# Side-chain changes in a minibinder against an allene oxide cyclase barrel-like protein

Our target is an allene oxide cyclase barrel-like domain-containing protein from Streptomycetaceae: MPSRPCPRSVWRRRGTGLLTAAVLLTGTVSCGRAATSTGDPGCVVLKGLEEKAVGEVTTSLAGTPPQGRSPELGDGSAYVRRLYGSEAEPTATVYGTSHVRRRLPNGHLLGYVDERIEFADGTVSAQGFYDLTAAMAGTSQYVPTIGLTGSFRDKMGRRTFHTVAQGGGFSATIEMCPAGMLK

We start from this 73-residue minibinder: MYFRFRVPKEDENGPTEHVLIIDSKGNISSTEPFEGFDFDEYLDELLGDFPKEEKEFLKKKILEIHKEIKELA

The predicted pose of the binder on its target:
């Protein structure tokens, strides 16, 4: 008996509260458009995107539910997140998984992500290792990206992210250029 | 092993979340009562207003994890 309205209230909040993030405003130069797409001919540069969770599935190797939000070695997640620029509609949707793979000597947890990022005009794959502990503390992390379809075909680059302020949420940047330009 | 699914929502006291937990034995508990639905129907109701692709992704992952937990139990 899931009582009542489906969880569509998630959609309504993104349109009003997101414009106050200073990070979002710093990267944009386009009037009314999602984060700025600038750079060399053929490059796509989207900075200052606000990344919001739509839903998240987590697993843990512990025999009992976790007591808080602290990740542990062996934890996994699968998620849908939306990337927002300056407009109410999302610029992209992220479909991803993440797993905590290692504890580093400095005590930090090393995560591995595997993401498919869907834009209106193409699809991007992002996957790699990152320092999960640092990401949660607000330090920028990145993973390499490869363009799969559409406007991103034959492009590669990186997806950068870090936690924005208390209360969760991420600031994201997508920077991708034609592969031939990297030679 | 356990599973937790979270969906942001809003009630009279502001933002909150719906939480669904599947424990290491496959038992399901949730913020909202789960009586009277099979698990597949429950997920359809929970995700009913999500865009089709997002709903399909989340539902698939939840069902895969549920199956995995029950196989390990």

Let's begin with the site, which is mostly β-strands. The binder's first strand pairs with a target strand, backbone to backbone, at target Glu56, Thr58 and Ser60. The binder's second helix lies across a largely nonpolar patch that includes target Val57, Ala78, Val80 and Tyr95.

Every structure and every shift in binding here comes from computation, with nothing measured. All changes are in the binder, and each candidate is built on, and compared with, the best design so far.

## 1. Arg4→Glu

We check Arg4→Glu in silico, and it looks like a wash. In the first strand, either residue makes the same backbone hydrogen bonds with target Thr58, although the pose shifts. Those bonds need no particular side chain, which may be why reversing the charge is tolerated. We keep the starting design.

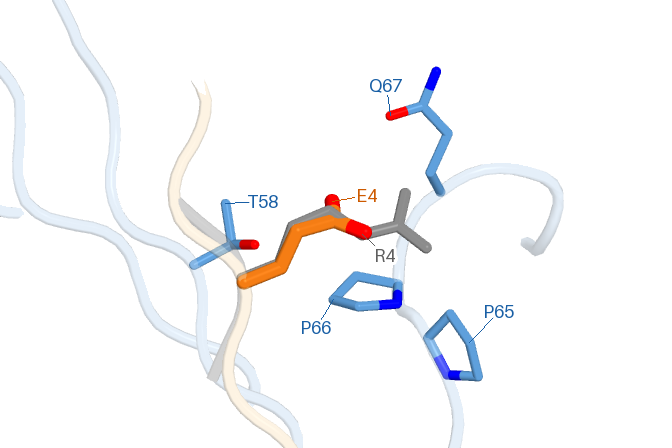
Arg4→Glu, with the old side chain gray, the new one orange, and target Thr58, Pro65, Pro66 and Gln67 blue. These views use one predicted model apiece and draw its polar contacts as dashes; the text goes by what most predictions agree on, which may be fewer bonds.

## 2. Val7→Leu/Glu35→Pro

With Val7→Leu/Glu35→Pro, the binder's predicted hold on the target is about the same. Val7, in the first strand, only grazes target Val54, and the longer leucine merely brushes Val54 and Gly55. Binder loop position 35 has no lasting contact either way. The pose moves, but neither change adds a firm contact, and neither is kept.

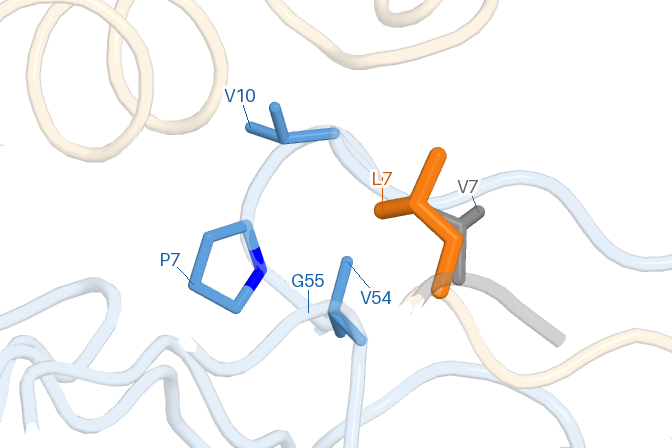
Val7→Leu beside target Val54 and Gly55.

## 3. Arg4→Glu/Phe5→Val/Ile65→Met

After Arg4→Glu/Phe5→Val/Ile65→Met, the binder is expected to gain affinity. The pose shifts, and Glu4, still paired with target Thr58, now meets target Pro66 and forms a salt bridge with target Arg69. Next door, valine keeps the phenylalanine's contact with target Val57 but gives up Glu56. In the second helix, methionine covers target Val57 and Thr59, as isoleucine did.

Glu4 alone made little difference, so perhaps the smaller Val5 or the flexible Met65 lets the binder settle more favorably. We can't divide the credit, and all three go forward.

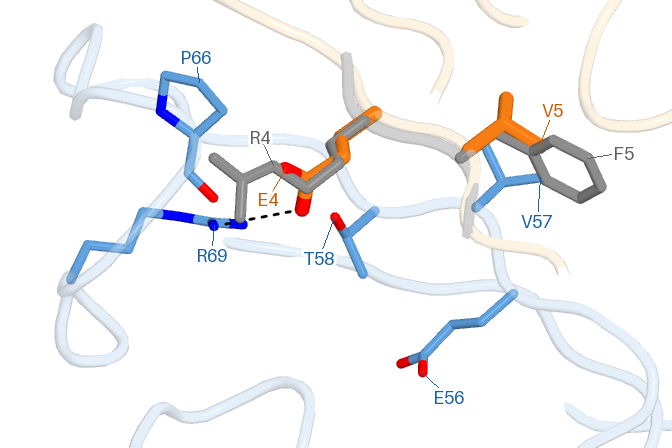
Arg4→Glu/Phe5→Val near target Glu56, Val57, Thr58, Pro66 and Arg69, with the old binder laid onto the new pose.

## 4. Pro8→Phe

The Pro8→Phe variant, as modelled, seems to bind far more strongly than the best design so far. Both residues rest against target Ala53 and Val54, but phenylalanine adds a backbone hydrogen bond with Val54. Remember that proline has no amide hydrogen to donate and fits poorly in strands. Replacing it probably lets the first strand pair further along the target. We keep Phe8.

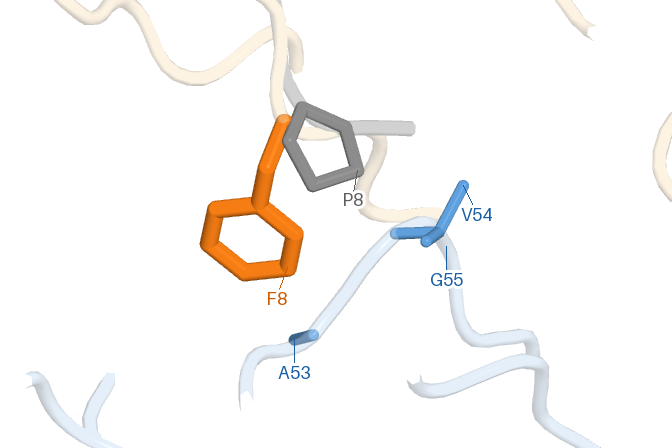
Pro8→Phe alongside target Ala53, Val54 and Gly55.

## 5. Asp11→His/His18→Leu/Met65→Gln

Computed affinity following Asp11→His/His18→Leu/Met65→Gln turns out much lower. Binder positions 11, in a loop, and 18, in the second strand, have no stable target contact before or after. Met65, however, lies against target Val57, Thr58, Thr59 and Ser77, and glutamine trades that packing for a hydrogen bond to Thr59. A polar amide may be a poor substitute there, though the other changes could share the blame. We drop all three.

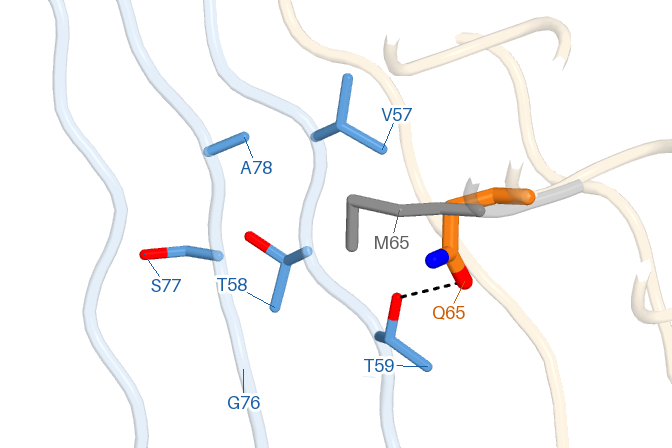
Met65→Gln among target Val57, Thr58, Thr59 and Ser77.

## 6. His18→Ala

Checked in silico, His18→Ala looks like a downgrade. Neither residue holds a contact with the target from this second-strand position. Elsewhere, contacts come and go: binder Phe3 loses target Val57, for instance, while binder Phe8 gains target Gly55. None of this clearly explains the loss. His18 stays.

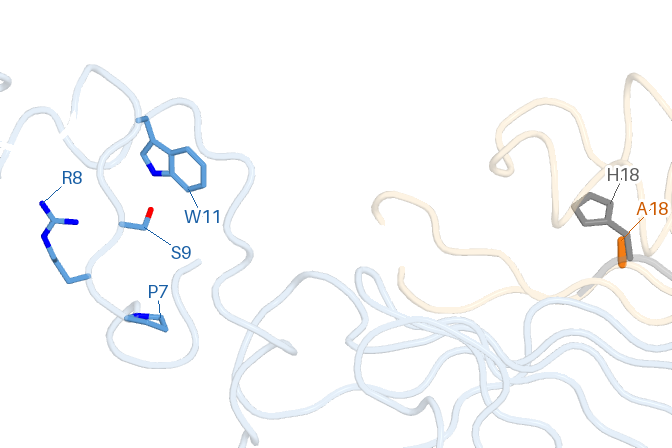
His18→Ala, shown with target Pro7, Arg8, Ser9 and Trp11.

## 7. Val5→Trp

With Val5→Trp, the binder's predicted hold loosens sharply. Tryptophan touches target Val57, just as valine does, but the pose shifts. Binder Phe8 loses its packing against target Val54, and binder Ile21 comes away from target Pro65. The likely reading is that a bulky ring in the middle of the pairing strand displaces the binder. We stay with valine.

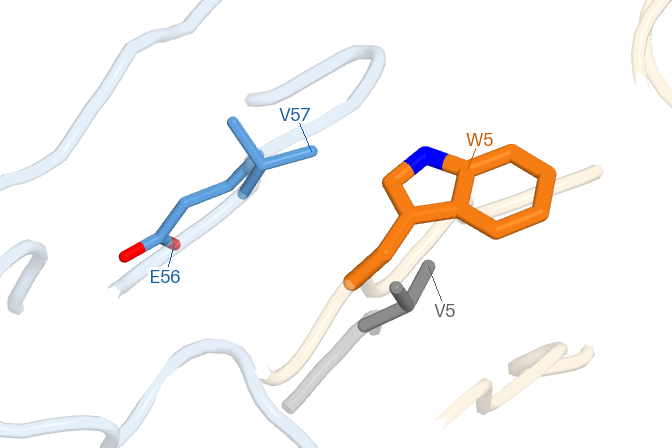
Val5→Trp next to target Glu56 and Val57.

## 8. Leu58→Phe

It seems from the prediction that the Leu58→Phe variant binds far less strongly. From the second helix, leucine sits against target Gly55, Tyr79 and Val80. Phenylalanine keeps those neighbors and reaches target Glu56 and Val57 too. So touching more of the target need not mean fitting it better, and the rigid ring may crowd a space that leucine already fills. Leu58 remains.

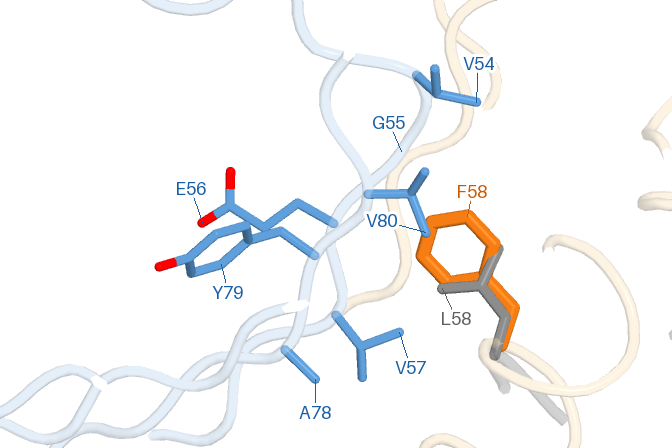
Leu58→Phe amid target Gly55, Glu56, Val57, Tyr79 and Val80.

## 9. Ile62→Ala

Predicted affinity following Ile62→Ala turns out higher. This second-helix position touches target Val57 with either side chain. Meanwhile, binder Glu4 forms its salt bridge with target Arg69 again, and binder Ile69 reaches target Thr59. Alanine is small and favors helices, so it may let the helix sit more comfortably over the target's valine. We carry Ala62 forward.

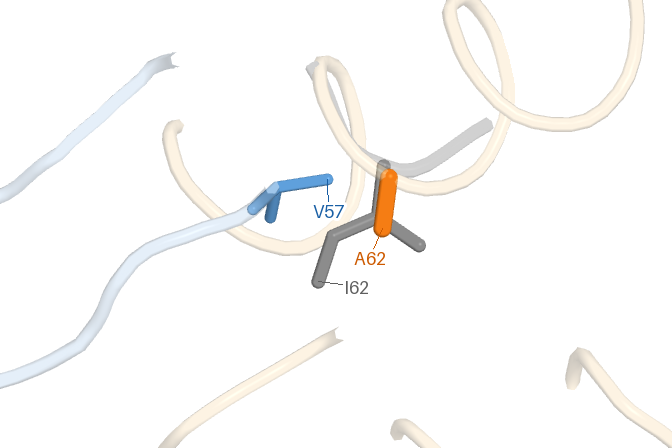
Ile62→Ala facing target Val57.

## 10. Phe8→Pro/Pro51→Glu

We check Phe8→Pro/Pro51→Glu in silico, and it looks like a step down. Proline at position 8 still touches target Ala53, but loses both the packing and the backbone hydrogen bond with target Val54. Binder loop position 51 only skims target Arg82, even as glutamate. Given candidate 4, interrupted strand pairing is the likelier cause. Neither change is kept.

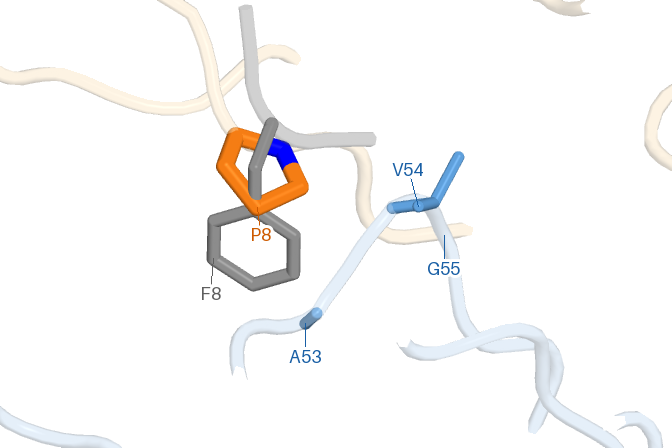
Phe8→Pro alongside target Ala53, Val54 and Gly55.

## 11. Phe8→Tyr/Pro33→Ser

With Phe8→Tyr/Pro33→Ser, the modelled hold is essentially unchanged. Tyrosine keeps the contact with target Ala53 and the backbone bond to target Val54, though it no longer packs against that valine. Binder Arg6 loses its salt bridge with target Glu56, and binder loop position 33 has no regular contact either way. The preserved strand pairing may be what counts. The best design so far stands.

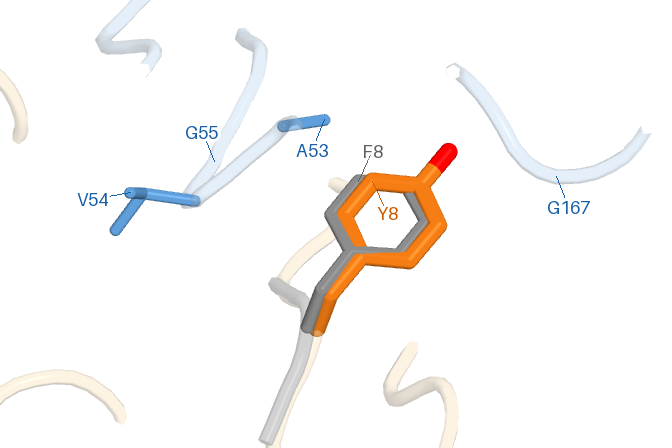
Phe8→Tyr near target Ala53, Val54, Gly55 and Gly167.

## 12. Phe50→Leu

After Phe50→Leu, the binder is expected to roughly match the best design so far in affinity. Both side chains reach from a binder loop to lean on target Val54. That suggests a nonpolar contact here can do without an aromatic ring. With no clear advantage to leucine, we leave Phe50 in place.

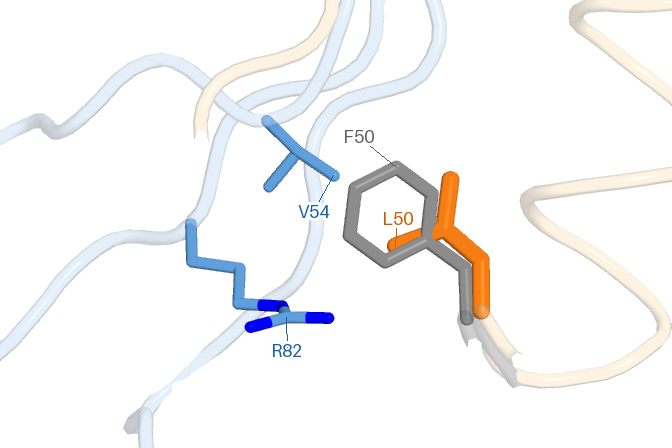
Phe50→Leu with target Val54 and Arg82.

## 13. Phe8→Ser/Leu58→Tyr

The Phe8→Ser/Leu58→Tyr variant seems, by computation, to bind less strongly. Serine preserves the backbone bond with target Val54 but loses the ring's packing there and at target Ala53. Tyr58 keeps target Gly55, reaches Val57 and hydrogen-bonds to the backbone of Glu56, while abandoning target Tyr79 and Val80. The salt bridges from binder Glu4 and Arg6 also disappear.

A ring at 58 may again fit poorly, though the small serine could contribute. We keep neither.

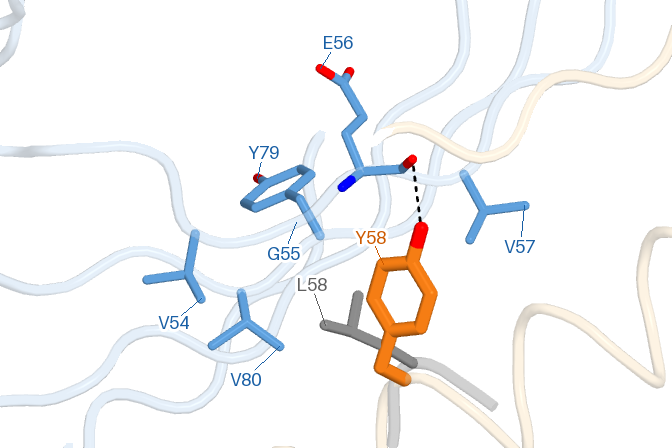
Leu58→Tyr amid target Gly55, Glu56, Val57, Tyr79 and Val80.

## 14. Glu4→Asp/Glu53→Arg/Met65→Trp

Computed affinity following Glu4→Asp/Glu53→Arg/Met65→Trp turns out lower. The shorter Asp4 stays paired with target Thr58 and adds a hydrogen bond to it, but loses the salt bridge to target Arg69. In the second helix, Arg53 gives up a salt bridge with target Arg116 for one with target Glu118, previously a like-charged neighbor. Trp65 leaves target Thr58 and spreads onto target Gly76, Ala78, Thr97 and His99.

Several of these contacts sound attractive, and we can't tell which change does the harm. All are set aside.

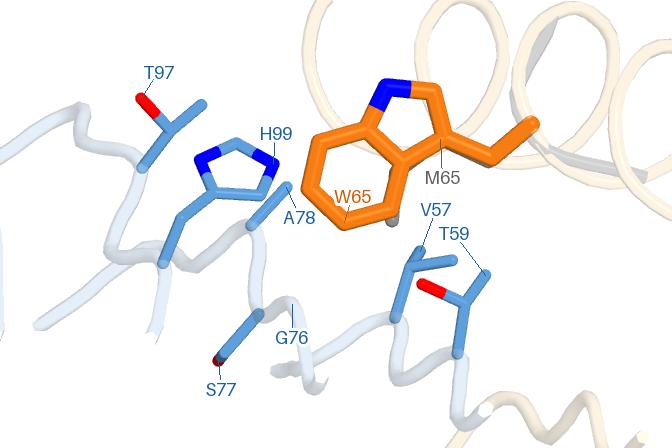
Met65→Trp near target Val57, Thr59, Ser77, Thr97 and His99, with the old binder laid onto the new pose.

## 15. Phe3→Val/Phe8→Tyr

Checked in silico, Phe3→Val/Phe8→Tyr looks like an upgrade. In the first strand, Phe3 presses against target Val57, whereas valine only brushes target Val57, Thr58 and Thr59. Tyr8 keeps target Ala53 and the backbone bond to Val54, and trades packing against that valine for target Gln166. The salt bridges from binder Glu4 and Arg6 are lost, as is a backbone bond from binder Met1.

Tyr8 brought no clear gain in candidate 11, so reduced bulk at position 3 may help, alone or together with it. We keep both.

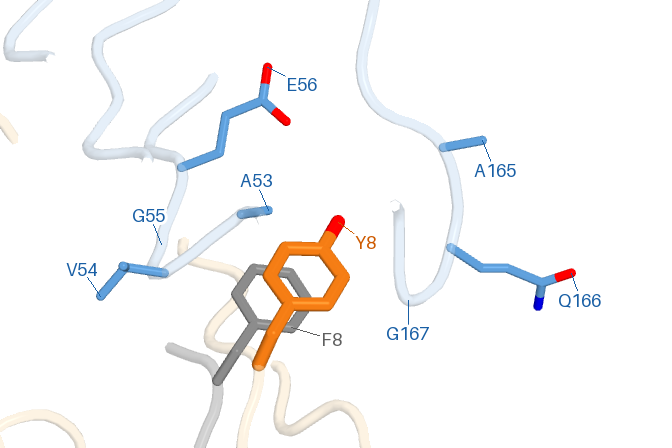
Phe8→Tyr among target Ala53, Val54, Ala165, Gln166 and Gly167.

## What this target wants

Candidate 15 is our best design overall, predicted to bind far better than the start. It carries Phe3→Val/Arg4→Glu/Phe5→Val/Pro8→Tyr/Ile62→Ala/Ile65→Met.

Here is its sequence: MYVEVRVYKEDENGPTEHVLIIDSKGNISSTEPFEGFDFDEYLDELLGDFPKEEKEFLKKKALEMHKEIKELA

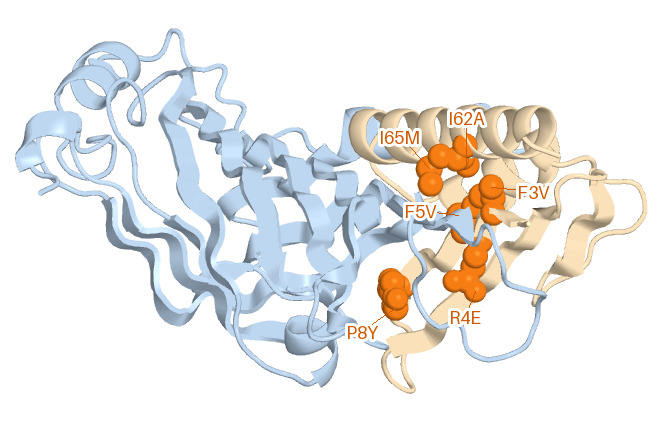
The whole final complex, with the target pale blue, the binder pale orange, and side chains that differ from the start as orange spheres.

First, the predictions favor an uninterrupted pairing strand, with binder positions 2, 4, 6 and 8 bonded to the backbone of target Ser60, Thr58, Glu56 and Val54. Position 8 does well with phenylalanine or tyrosine, which supply both an amide hydrogen and a ring. The strand's salt bridges appear dispensable, since the best design lacks them.

Second, they favor modest nonpolar side chains around target Val57. Alanine at binder position 62 helps on its own, while valine at 3 and 5 and methionine at 65 succeed in combinations. Leucine suits position 58, and either leucine or phenylalanine serves at 50. Binder Phe57 covers target Val80 and Tyr95, and binder Glu53 and Glu54 form salt bridges with target Arg116 and Arg82, though none of these three is tested alone.

Finally, the predictions argue against proline at 8, tryptophan at 5 and aromatic rings at 58, and less certainly against glutamine or tryptophan at 65. They also favor leaving binder His18 alone, for reasons the contacts don't reveal.